The target was a response regulator transcription factor from Chloroflexota.

Target sequence: MTRVLIVDDDKGATALIETVIVSAGYEPVVVNESAKAMDVAKRINPDLILLDLMMPQPTGFQLCRMFRATPGFKFVPIIIITALDDTDSKLVAFGAGANDYLTKPFHVSDLMEKMKEFLD

Starting nanobody, numbered sequentially along the chain: DVQLVESGGGLVQPGGSLRLSCAASGFTFSIDAMSWFRQAPGKEREFIGAIRVDSGKTYYADSEKGRFTISRDNSKNTLYLQMNSLRPEDTAVYYCAAEVVRSGGGLFGFKYWGQGTLVTVSS

This is the structural model for those sequences.
Amino acid sequence: MTRVLIVDDDKGATALIETVIVSAGYEPVVVNESAKAMDVAKRINPDLILLDLMMPQPTGFQLCRMFRATPGFKFVPIIIITALDDTDSKLVAFGAGANDYLTKPFHVSDLMEKMKEFLD
Amino acid sequence: DVQLVESGGGLVQPGGSLRLSCAASGFTFSIDAMSWFRQAPGKEREFIGAIRVDSGKTYYADSEKGRFTISRDNSKNTLYLQMNSLRPEDTAVYYCAAEVVRSGGGLFGFKYWGQGTLVTVSS
């Protein structure tokens, strides 16, 4: 079954995103503590990572770089989902290895489309 | 109509160089940034780098180790990608993308995309 890792310390955001993932027919795995994200990712081997940028250390920028430096995660799609909407933050995130960027607040249909782009 | 048109793709030998161009036209809003992405067969779309139009500041994927250089000619609204020391792994369709200056809320990644230009690195 297709597995999607969500890393975001905002439990309201992860609850909403989890619902969208389930409705799309995928299996969600939620991590609300950024420090645990790498260990969980290595255990579950996700097909897609949804990652917030604004978290206590490690930040989402740092996590993205950590994933790309980890064997087995070079090609796993990473979609950034964050309230940061400035162009420089987007470009830094892409430089860190993100594959796409979705700004909060977002429409459910936009998240569904982006997940399908990478998983279907 | 808004258009991004890539050109300069083709067949090149390993170790060779190639320069891609992306001409932007029809934009009624200011272009904020322009970028290069690529997609190899069976792989996900991959960011290469971008340039901010105002400042000329460049951003590169951490995985790019200095073989590729992004530049822009503001007078022609044209983005360039200089690729050196090409390898078979660089074989992909290369896409130009643009983000425009906008007011208001939620933004997605790059909104405007070209059709792509194929680069094949093969002996």

All structures and binding effects described here were computed, not measured.

The first design made the change L107G in CDR3, where the leucine had only grazed target K90, L102 and T103. It was predicted to bind better and became the current lead. G107 formed backbone hydrogen bonds with target T103, so removing the side chain probably let the main chain move closer.

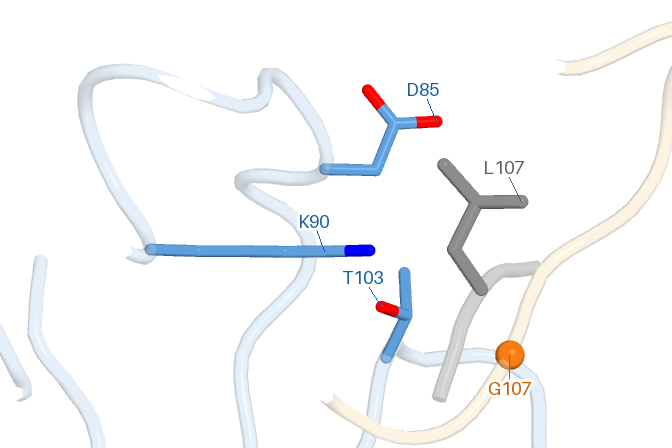
L107G near target D85, K90 and T103, with the old side chain in gray, the new residue in orange and target residues in blue. Dashes in these pictures mark polar contacts in a single prediction; some don't hold up in repeat predictions, and the text doesn't count them.

Next came R52Y+Y59L in CDR2. R52 had formed a salt bridge with target D88 and touched T87 and L91, while Y59 had hydrogen-bonded to target D88 and rested against L91 and V92. Predicted binding was far worse, and no reliable pose emerged. Losing both partners of the acidic D88 was a plausible cause, though neither change could be singled out.

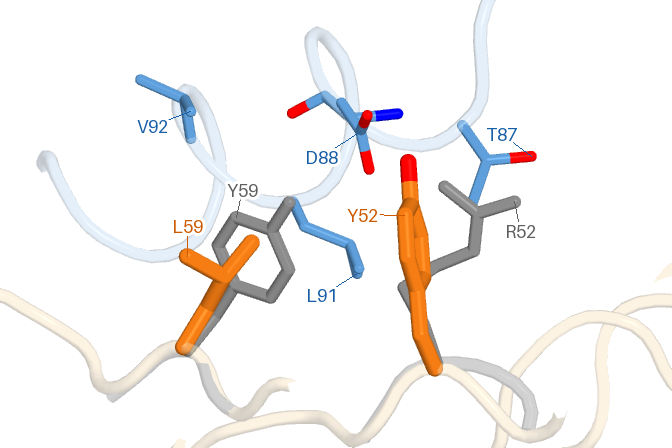
R52Y+Y59L laid onto the earlier pose, beside target T87, D88, L91 and V92.

F108W+F110Y altered two CDR3 aromatics. F108 had contacted target L102, D110 and K114, with a backbone hydrogen bond to K90, and F110 had covered target L91 and F94. The pair was predicted to bind worse. W108 additionally reached target D100 and Y101, but Y110 touched only F94, and the lost hydrophobic contact with L91 may have outweighed the gains.

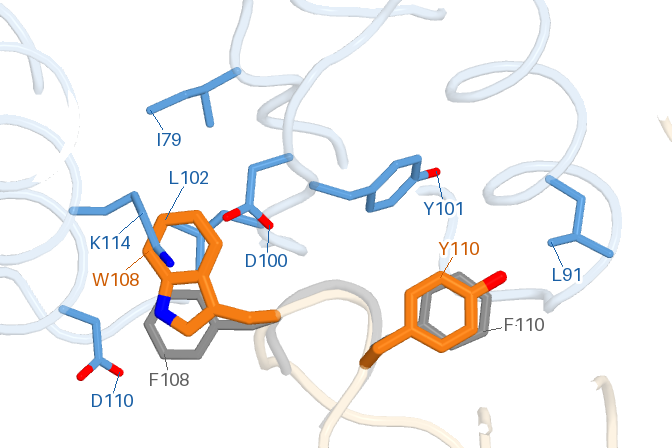
F108W+F110Y with target L91, D100, Y101, L102, D110 and K114.

F108M put a flexible side chain in place of the ring lying against target L102, D110 and K114. Predicted binding was about the same, so the current lead stayed. M108 lost target L102 but kept the other contacts, suggesting that the ring was dispensable in this pose.

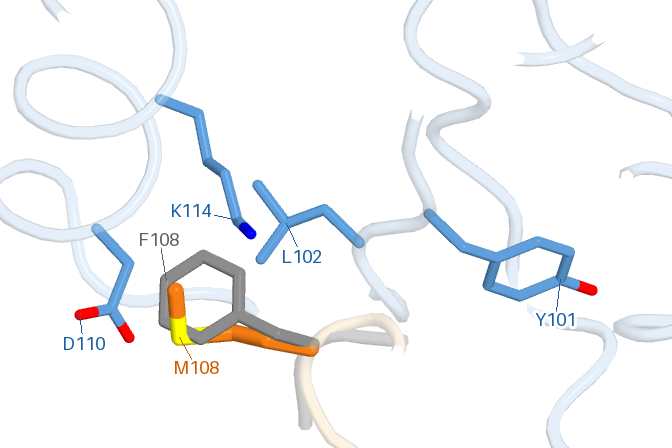
F108M with target Y101, L102, D110 and K114.

Y59K+E99K replaced the tyrosine bonded to target D88 and a CDR3 glutamate that, in the current lead, only brushed target K90. This design was predicted to bind far worse and had no dependable pose. It removed the tyrosine's packing and may have set a positive charge beside K90, and either could have hurt.

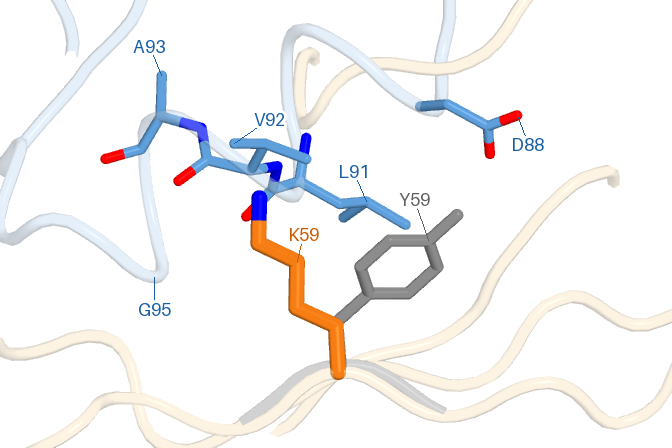
Y59K from Y59K+E99K, laid onto the earlier pose near target D88, L91 and V92.

A50F enlarged a small CDR2 residue that sat against target L91. Binding was predicted to be far worse, and the nanobody could not be placed with confidence. Most likely there was too little room for a ring beside that leucine.

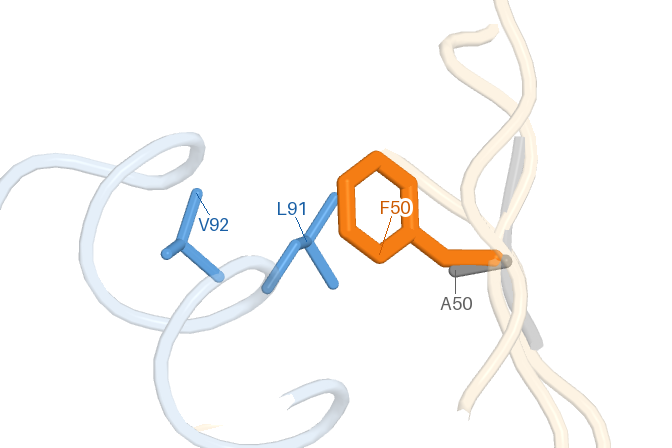
A50F laid onto the earlier pose, next to target L91 and V92.

E99W exchanged the glutamate at the edge of target K90 for a large aromatic. The design was predicted to bind worse. W99 packed against target K90 and F94, but binder G107 and F108 lost backbone hydrogen bonds to target T103 and K90, and framework E44 left target F118. The bulky indole apparently gained its contacts by disturbing others.

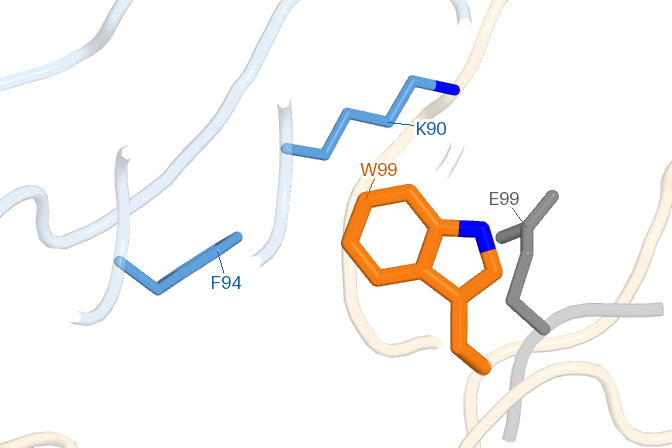
E99W with target K90 and F94.

Y59K was then tested alone, removing the ring that touched target D88, L91 and V92. It too was predicted to bind far worse, with no trustworthy pose. This change was therefore damaging without E99K. A charge complementary to D88 seemed no substitute for a side chain that could both hydrogen-bond and cover the hydrophobic patch beside it.

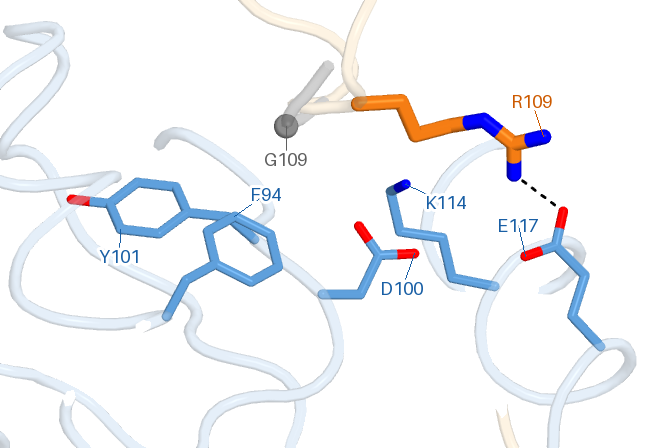
G109R with target F94, D100, Y101, K114 and E117.



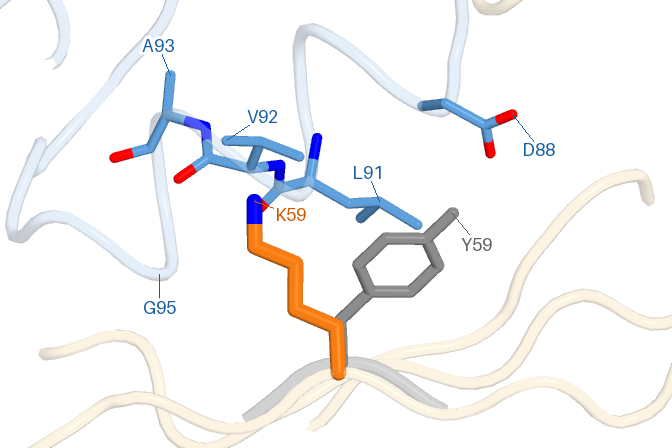
Y59K alone, laid onto the earlier pose near target D88, L91 and V92.

Just before that single Y59K design, G109R had added a long, charged side chain to a CDR3 glycine whose backbone bonded to that of target Y101. It was predicted to bind worse. R109 formed a salt bridge with target E117 but lay near the positive K114, while binder G107 lost its bonds to target T103 and binder F108 left target L102. Repulsion and loop disruption probably cost more than the bridge returned.

E99L placed a medium-sized hydrophobic residue where the glutamate had skimmed target K90. Predicted binding was better, and the current lead now carried L107G+E99L. L99 packed against target K90, and binder A33 picked up a contact with target L91 as R52 lost its own. Leucine plausibly suited the lysine's hydrocarbon stem without the crowding of tryptophan.

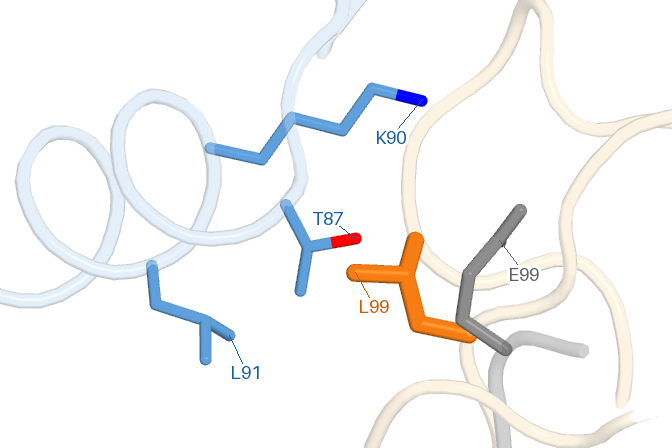
E99L with target T87, K90 and L91.

R52Y+F108Y replaced the arginine paired with target D88 and the phenylalanine on target L102, D110 and K114. The prediction was for far worse binding. The pose shifted, leaving Y52 scarcely touching target V92 and Y108 without a steady partner. Binder D32 lost target T87, and Y59 lost its hydrogen bond to target D88. Both designs containing R52Y had fared badly, which implicated the salt bridge, although that change was never isolated.

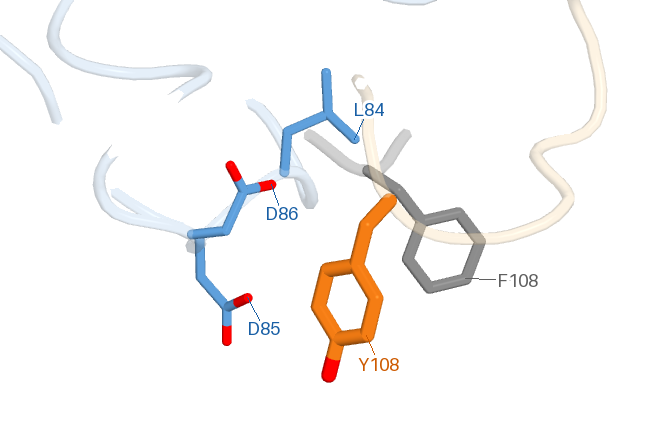
F108Y near target L84, D85 and D86, with the old binder laid onto the new pose.

V100P+G109L changed two CDR3 residues: V100 had no lasting target contact, and G109 shared a backbone hydrogen bond with target Y101. The pair was predicted to bind better and joined the current lead. In a shifted pose, L109 packed against target K90 and F94 and bonded through its backbone to D100. Binder G106 and G107 gained backbone bonds to target D110 and K114, and R52 regained target L91. Binder K43, R45 and L99 lost their contacts with target F75, N99 and K90, respectively. Leucine may have added useful packing while proline stiffened the loop, but their contributions were not separated.

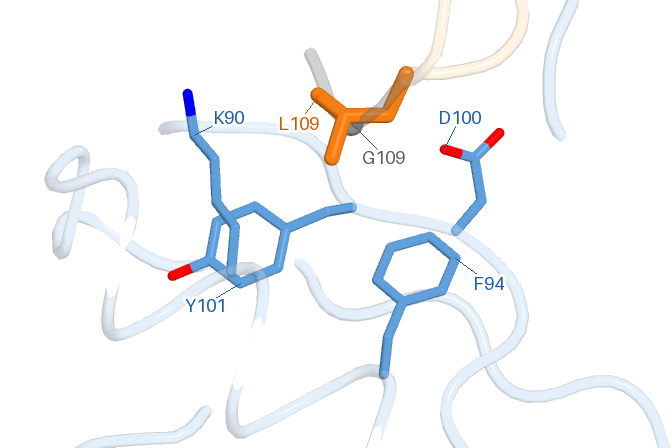
G109L with target K90, F94, D100 and Y101.

L109Y put an aromatic ring in place of the leucine nestled against target K90 and F94. It was predicted to bind far worse. Y109 made only glancing contacts, binder G106 lost its bond to target D110, and F108 came away from target F94 and D100. The site seemed to accommodate a branched aliphatic side chain better than a longer, rigid one.

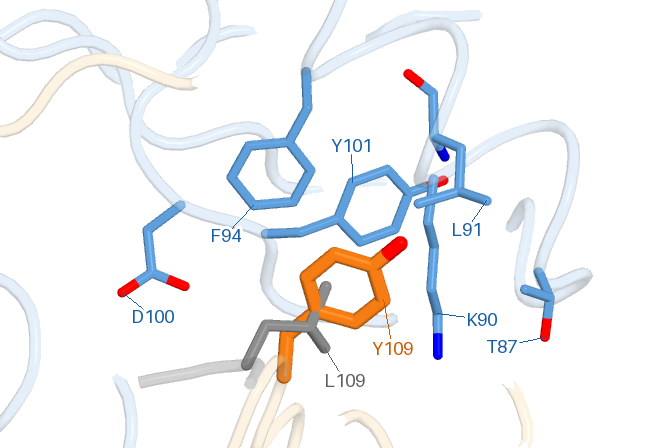
L109Y with target K90, F94, D100 and Y101.

A50M+G107Y enlarged both the alanine against target L91 and the glycine whose backbone bonded to target K114. Far worse binding was predicted, with no convincing pose. Crowding at either site would have fitted the earlier preference for small residues at both.

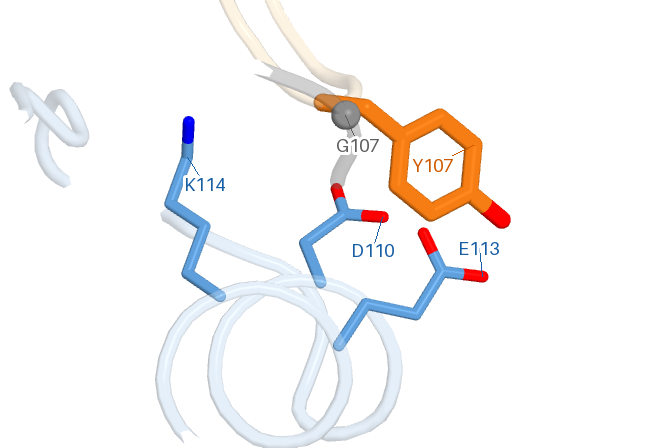
G107Y laid onto the earlier pose, near target D110, E113 and K114.

G107D introduced a negative charge at that same glycine next to target K114. The design was predicted to bind worse. D107 kept the backbone bond and formed no salt bridge, so the contacts did not explain the drop. Reduced loop flexibility was one possibility.

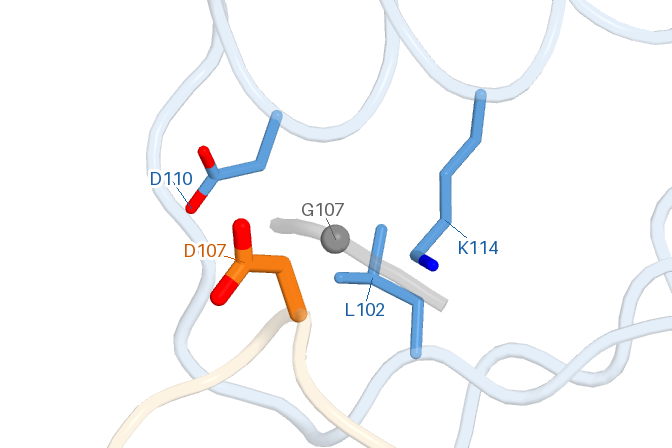
G107D near target L102, D110 and K114, with the old binder laid onto the new pose.

G107L restored the original leucine in place of the glycine bonded to target K114. Predicted binding was again worse. L107 kept that bond and touched target E113, but neighboring G106 lost its bond to target D110. Glycine probably allowed a loop shape that the tested side chains hindered.

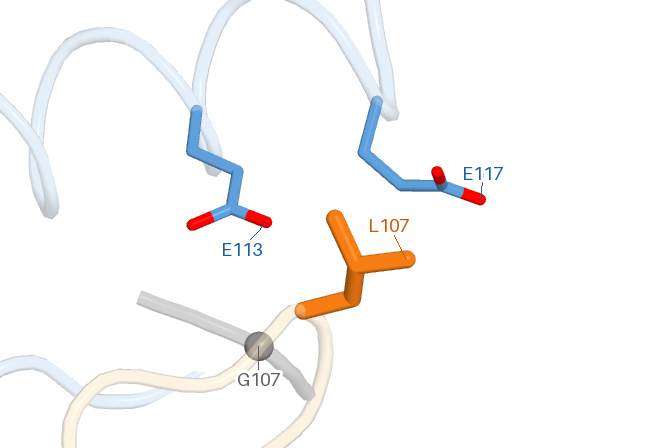
G107L with target E113 and E117.

The best design overall carried E99L+V100P+L107G+G109L. It had a confidently modelled interface and was predicted to bind far better than the starting nanobody.

Final sequence: DVQLVESGGGLVQPGGSLRLSCAASGFTFSIDAMSWFRQAPGKEREFIGAIRVDSGKTYYADSEKGRFTISRDNSKNTLYLQMNSLRPEDTAVYYCAALPVRSGGGGFLFKYWGQGTLVTVSS

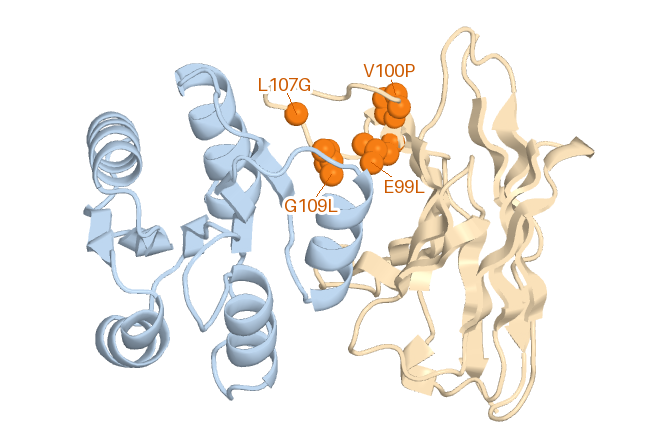
The final complex, with the target in pale blue, the binder in pale orange and side chains that differ from the start as orange spheres.

The predictions favored a binder that covered the target's helical L91 and F94 with hydrophobic residues: A33, a small A50, framework F37 and F47, and F108, L109 and F110 in CDR3. Beside that patch, they favored keeping binder R52 and Y59 on target D88, with binder D32 hydrogen-bonded to target T87. In CDR3 they preferred leucine at 99, P100 together with L109, and glycine at 107, where the G106 and G107 backbones met target D110 and K114. They disfavored bulk at binder position 50, lysine at 59, tryptophan at 99, every side chain tried at 107, and arginine or tyrosine at 109. An added side-chain contact was often a poor trade when it cost the loop a backbone hydrogen bond.